User: The target is DNA primase/polymerase, bifunctional, N-terminal.

Target sequence: MTDRDRWVVHRADKAPRQLNGSFASSIDSATWSSFADASAVAAVNPVGLGFVLNGDGIACVDLDHCLVDGVLEPWAESLLASVPRTFVEVSPSGTGLHVWGLGVVGAGRRRGNVEMYDRGRYITVTGRVWDSAPRRLLNIQSFIDDVVRGFDRVDSAQIVA

Starting minibinder: QSKLVIIVFPSGKRKVVEVRDDDSLVQLDEKGNPIPISDAVRPIAYLFLMEFDLEGPNSSDPDVLFEKTFPNMTIRLYRQ

Computed backbone of the complex, before any changes:
């Protein structure tokens, strides 16, 4: 991750920004910076780091509103039961989780509090490790596929019913 | 078995993070006293350590396990 020149910063509103404070774009590489330059800005300004997904095989599954007072909600606990031991972190708000790994999502997918991306999106990076998650990006394709099957089952049931 | 991550920024400012035996991160002040790790320092140290876990030792300095040198920033992992 640190050897890729696709870092942005964010303020409390989490909108992606260039190092000069202008808005960044998850699809315009001219608005991205190196890890070192973004880190230097974050060290002296009240901003966080964000990483842009560009289809190189790094994926993120974003579970929103899955933590209440630091306790994992039952729906998220069930979903995460099969996730391999990959990097998982707490979002800046303290209420979400980012499951990082290697895999392909294709078009971004969202249902309820669960989103998945491998490109065309930036994700905040906190390093606030969840549940002693290892410092590794593992292959999470089976987890991604399981989440997609869960989305498709709900959609199919609505059509058939 | 604890280790130190030392981040040197372009200004010459240094940030020191202790990696404890349970892999938790604690920032140290200039006197070596623990302070809360800042929201900026935590991801920098964590992502650097992720690269160390992947790559293994890369320095000929006997005190340094792993080093990353960027144009404007150097991060080193020291033995304690």
């Amino acid at each position: 991750m640190t050897d890729r020149d696709r870092w942005v910063v964010h303020r409390a509103d989490k909108a992606p920004r260039q190092l000069n404070g202008s808005f960044a774009s998850s699809i315009d590489s001219a608005t991205w910076s190196s890890f070192a330059d973004a880190s230097a800005v974050a060290a002296v300004n009240p901003v966080g780091l964000g990483f842009v997904l560009n289809g190189d095989g790094i994926a993120c599954v974003d579970l929103d509103h899955c933590l209440v007072d630091g306790v994992l909600e039952p729906w998220a606990e069930s979903l995460l039961a099969s996730v391999p031991r990959t990097f998982v972190e707490v979002s800046p708000s303290g209420t979400g989780l980012h499951v990082w790994g290697l895999g392909v999502v294709g078009a971004g997918r969202r249902r309820g509090n669960v989103e998945m991306y491998d490109r065309g999106r930036y994700i905040t990076v906190t390093g606030r490790v969840w549940d002693s998650a290892p410092r590794r990006l593992l292959n999470i394709q089976s987890f991604i596929d399981d989440v997609v099957r869960g989305f498709d089952r709900v959609d199919s049931a609505q059509i058939v019913a | 078995q604890s280790k130190l991550v030392i981040i040197v920024f372009p200004s010459g400012k240094r940030k020191v993070v202790e990696v404890r035996d349970d892999d938790s991160l604690v920032q140290l002040d200039e006197k070596g006293n623990p302070i809360p790790i800042s929201d900026a320092v935590r991801p920098i140290a964590y992502l650097f350590l992720m690269e160390f876990d992947l790559e293994g030792p890369n320095s000929s300095d006997p005190d340094v396990l792993f080093e990353k040198t960027f144009p404007n920033m150097t991060i080193r992992l020291y033995r304690q």

All structures and effects on binding here come from computation rather than experiment. In the first step, what does the binder mutation E51D do?

Expert: The modelled interface improves. In the binder's helix, E51 hydrogen-bonds to target T2 but lies near the negatively charged target D3. The shorter aspartate keeps that bond without the close like charge, which probably explains the gain. Binder K68 also picks up a hydrogen bond to target T2. This design becomes the reference for further mutations.

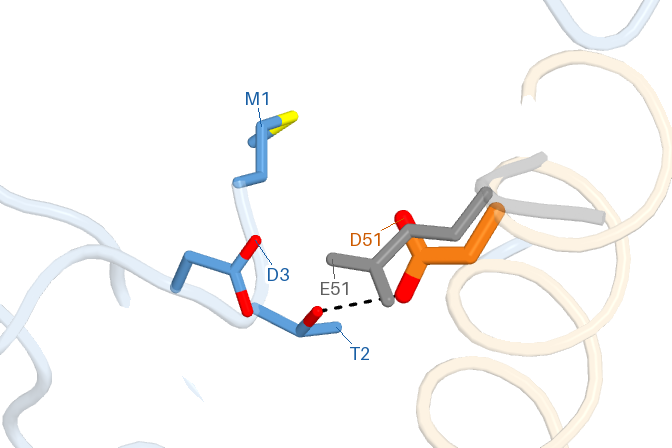
E51D, with the old side chain in gray, the new one in orange, and target M1, T2 and D3 in blue. Dashes in these pictures mark polar contacts in a single prediction; the text follows the consensus of the predictions, so the two can differ.

User: What about F9M, Y46M, L47F and D51H together?

Expert: Predicted binding is much weaker. H51 has no steady partner, and both it and binder K68 lose their hydrogen bonds to target T2. The new M9, on the first strand, and M46 and F47, in the helix, retain most of the earlier packing. The loss at T2 is a plausible cause, though no mutation is isolated. The reference stays.

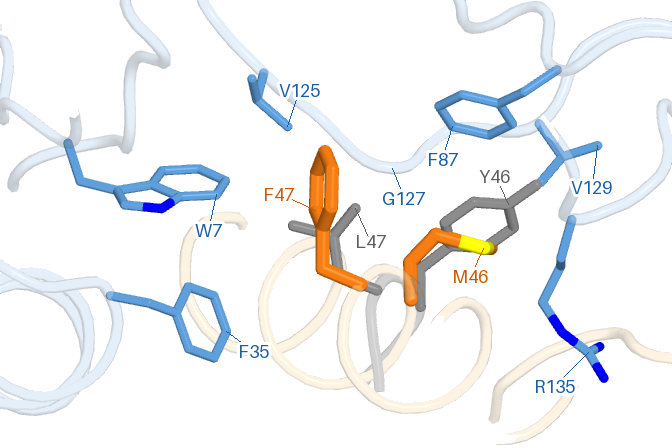
Y46M and L47F among target W7, F35, F87, V125 and R135.

User: And I44V, L47Y, L49F and D53N?

Expert: This variant is far less likely to bind, by the model, and is dropped. In the reference helix, I44 rests on target F35 and S39, L47 meets target M1, W7 and F35, and L49 and D53 engage target R135. The variant cannot be placed reliably on the target, so its contacts are unknown.

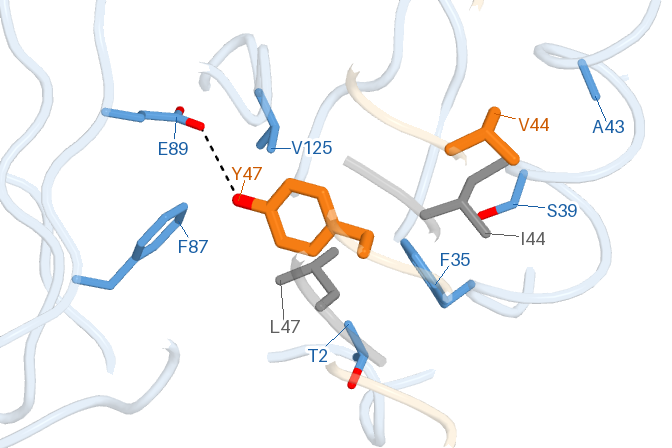
L47Y and I44V with target residues including F35, S39, F87 and V125.

User: What happens when L49F is paired with M73L?

Expert: The predicted effect is strongly negative, so neither is kept. M73, on the binder's fifth strand, normally lies against target F35, A36 and S39. A branched leucine might fit there less well than flexible methionine, but no trustworthy arrangement of the complex emerges, and L49F could account for the loss.

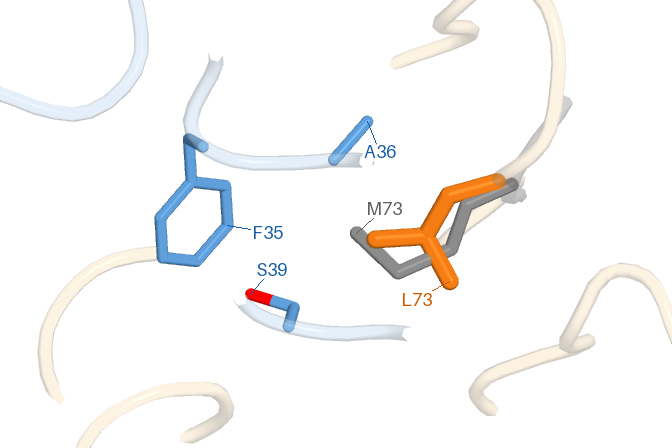
M73L beside target F35, A36 and S39.

User: How do D23E and L49R fare?

Expert: Predicted affinity is lower, and the reference stands. E23, on the binder's third strand, preserves the salt bridge to target R135. R49 still touches that arginine but brings a positive charge beside it, so repulsion may contribute. Some packing against target F35 and A40 also disappears.

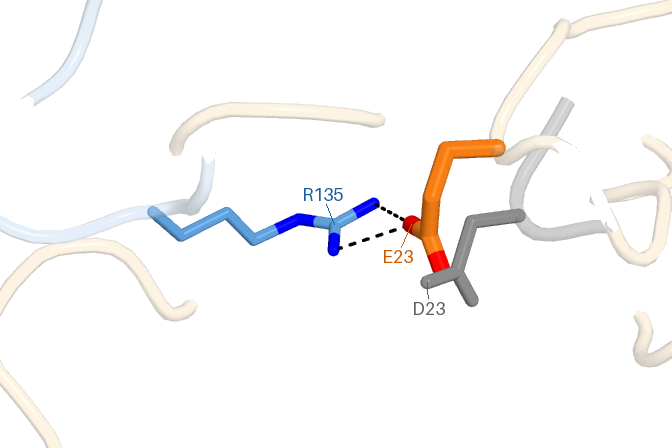
D23E next to target R135.

User: What does M50I do alone?

Expert: The modelled interface deteriorates, so methionine stays. Both side chains reach from the helix to target F87 and R135, and the contacts do not explain the difference. Isoleucine branches close to the backbone and may adapt less easily in this setting.

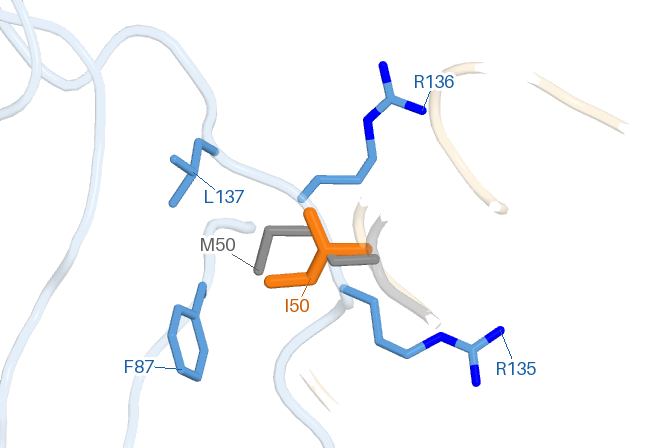
M50I with target F87, R135, R136 and L137.

User: The next step combines I44N and Y46N. What follows?

Expert: Predicted binding weakens sharply, and the pair is discarded. In the reference, I44 covers target F35 and S39, while Y46 spans target F87, G127, V129 and R135. Small, polar asparagines probably cover these largely nonpolar surfaces poorly, although the variant's position is too uncertain to show it.

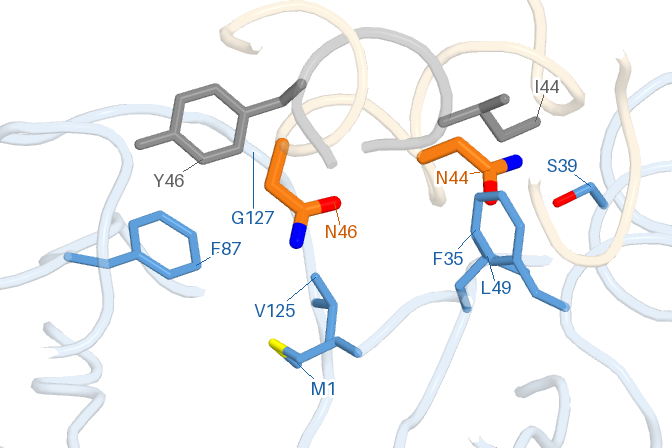
Y46N and I44N, laid onto the earlier design's pose, near target F35, S39, F87 and G127.

User: What about K15I with L47V?

Expert: Predicted affinity is essentially unchanged, and the reference is retained. V47 reaches the same target residues as leucine, M1, W7 and F35, suggesting that a smaller aliphatic group is tolerated. On the second strand, I15 only grazes target A43, where lysine had no steady contact. Binder D51 gains hydrogen bonds to the target backbone, while K68 loses its bond to target T2.

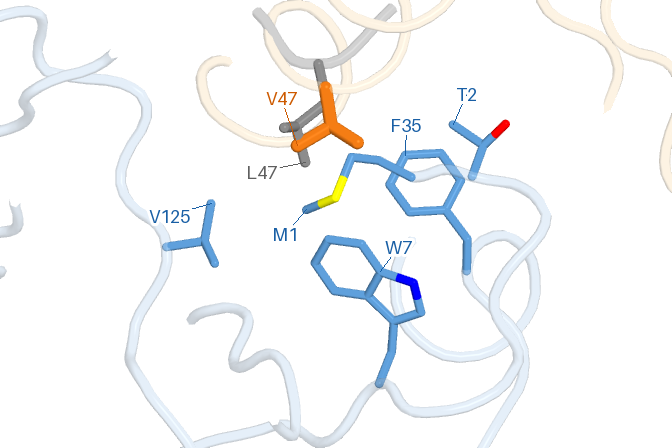
L47V among target M1, T2, W7, F35 and V125.

User: And L49F by itself?

Expert: The modelled interface deteriorates badly, so leucine remains. Phenylalanine lies against target R135 as leucine does, and binder K68 loses its hydrogen bond to target T2, which hardly explains so large a drop. Still, this step isolates L49F, suggesting that it contributes to the losses in both earlier combinations containing it.

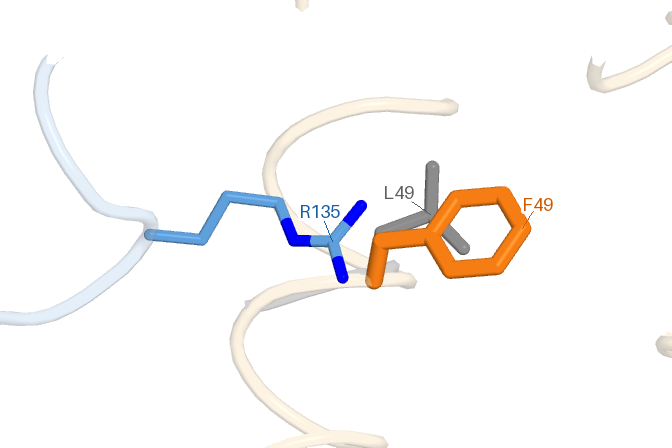
L49F beside target R135.

User: What comes of L49P and K68G?

Expert: By the model, the design is much less likely to bind, and it is set aside. Proline replaces a leucine that touches target R135, and may distort the helix. Glycine removes the fourth-strand lysine's hydrogen bond to target T2 and salt bridge to target D3. Either could matter, but there is no dependable structure of the complex to inspect.

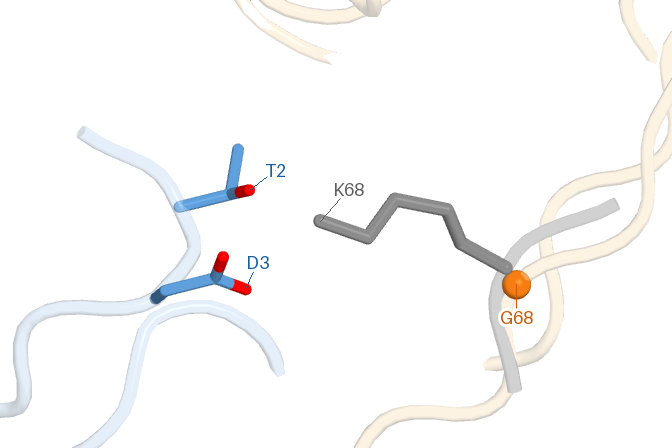
K68G, laid onto the earlier design's pose, with target T2 and D3.

User: How about P43A and D53Q?

Expert: The predicted effect is positive, making this the new reference. Binder A43 keeps proline's contacts with target V125 and T126 but leaves target L49. Q53 gives up the salt bridge to target R135 and only brushes it. Elsewhere, binder K15 and V41 now meet target A43, and binder D39 meets target T126. Alanine may let the helix settle differently, but neither mutation can be credited alone.

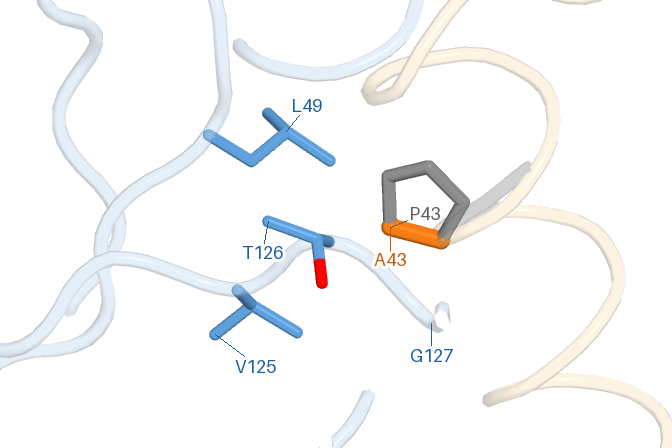
P43A with target L49, V125, T126 and G127.

User: What do Y46I, M50L, D51E and P57D do?

Expert: Predicted affinity is far lower, and none carries forward. I46 keeps tyrosine's packing partners but cannot make its hydrogen bond to the backbone of target P134. E51 again puts negative charge near target D3, as does binder E55. L50 retains methionine's partners, and loop position 57 has no steady contact either way. Repulsion would agree with the first step, though it may be only part of the cause.

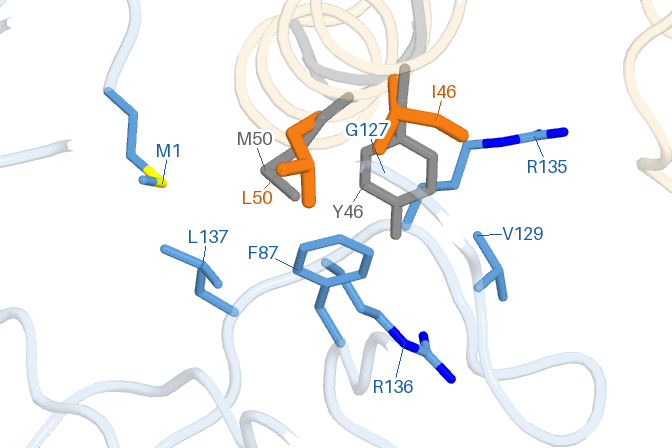
Y46I and M50L near target F87, G127, V129, R135 and L137.

User: And Y46T, M50I, Q53E and F70W?

Expert: Predicted binding is stronger, and this becomes the reference. E53 forms a salt bridge with target R136, while binder D23 loses its own with target R135. On the fourth strand, the larger W70 keeps target F35 and A36 and also reaches T2. T46 and I50 touch less of the target than their predecessors but still meet its F87 and R135. Gains at 53 and 70 may outweigh the losses. M50I is unfavorable alone in an earlier reference, so it may be helped by its new neighbors or simply carried along.

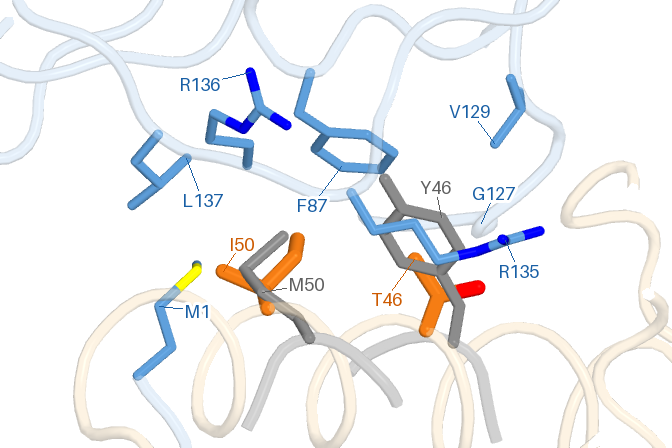
Y46T and M50I near target F87, G127, R135, R136 and L137.

User: What is the effect of D51F with W70A?

Expert: The predicted effect is negative, leaving the reference in place. F51 finds packing against target R4, W7 and F35, but gives up aspartate's hydrogen bonds to target M1 and T2. A70 touches only target A36. The new aromatic contacts apparently do not repay the loss of those bonds and the tryptophan's broad surface.

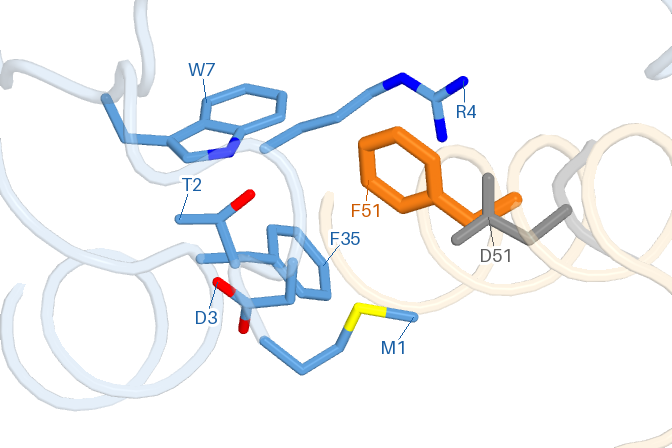
D51F among target M1, T2, D3, R4, W7 and F35.

User: What about T46H, I50M, W70T and M73E?

Expert: The modelled interface deteriorates greatly, and the variant is not kept. H46 adds contact with target V129, and M50 with target R136. However, T70 no longer reaches target T2 or F35, and E73 trades packing against target A36 and S39 for a hydrogen bond to S39. Reduced nonpolar coverage by the strands is a possible cause, though the mutations cannot be separated.

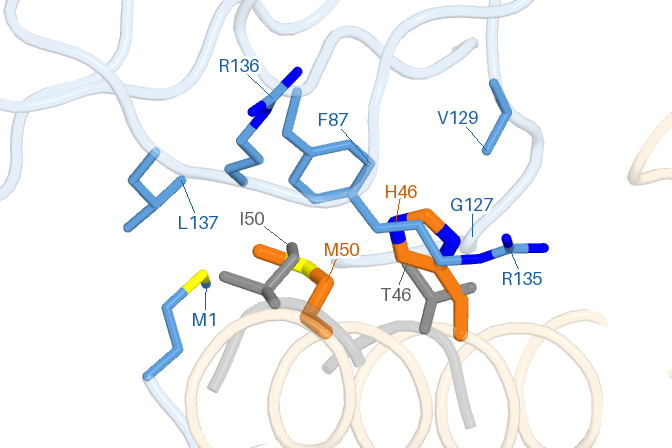
I50M and T46H with target F87, V129, R135, R136 and L137.

User: Which design is best overall?

Expert: The one carrying P43A, Y46T, M50I, E51D, D53E and F70W relative to the start. Its predicted binding is far stronger than the starting design's, and its interface is modelled with confidence.

Final sequence: QSKLVIIVFPSGKRKVVEVRDDDSLVQLDEKGNPIPISDAVRAIATLFLIDFELEGPNSSDPDVLFEKTWPNMTIRLYRQ

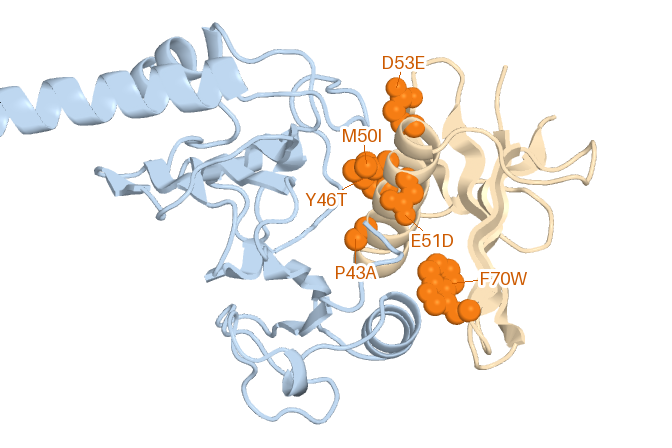
The whole final complex, with the target pale blue, the binder pale orange, and side chains that differ from the start as orange spheres.

User: What does this target want from a binder?

Expert: The predictions favor a helix with aliphatic side chains: I44 against target F35 and S39, leucine or perhaps valine at 47 against target M1, W7 and F35, and L49 against target R135. Target F87 is covered by tyrosine or threonine at binder position 46 and methionine or isoleucine at 50, depending on the accompanying mutations. Alanine suits binder position 43, near target T126, though it is only introduced in combination.

Among polar contacts, they favor a short aspartate at 51 that hydrogen-bonds to target T2. Glutamate at 53, paired with target R136, has less direct support. On the strands, they favor a large aromatic at 70 over target F35 and A36, with methionine at 73 alongside.

The clearest things to avoid, by the model, are phenylalanine at 49 and glutamate at 51, close to target D3. Combined mutations also argue, less firmly, against arginine or proline at 49, aromatics at 47 or 51, asparagines at 44 and 46, and small side chains at 70.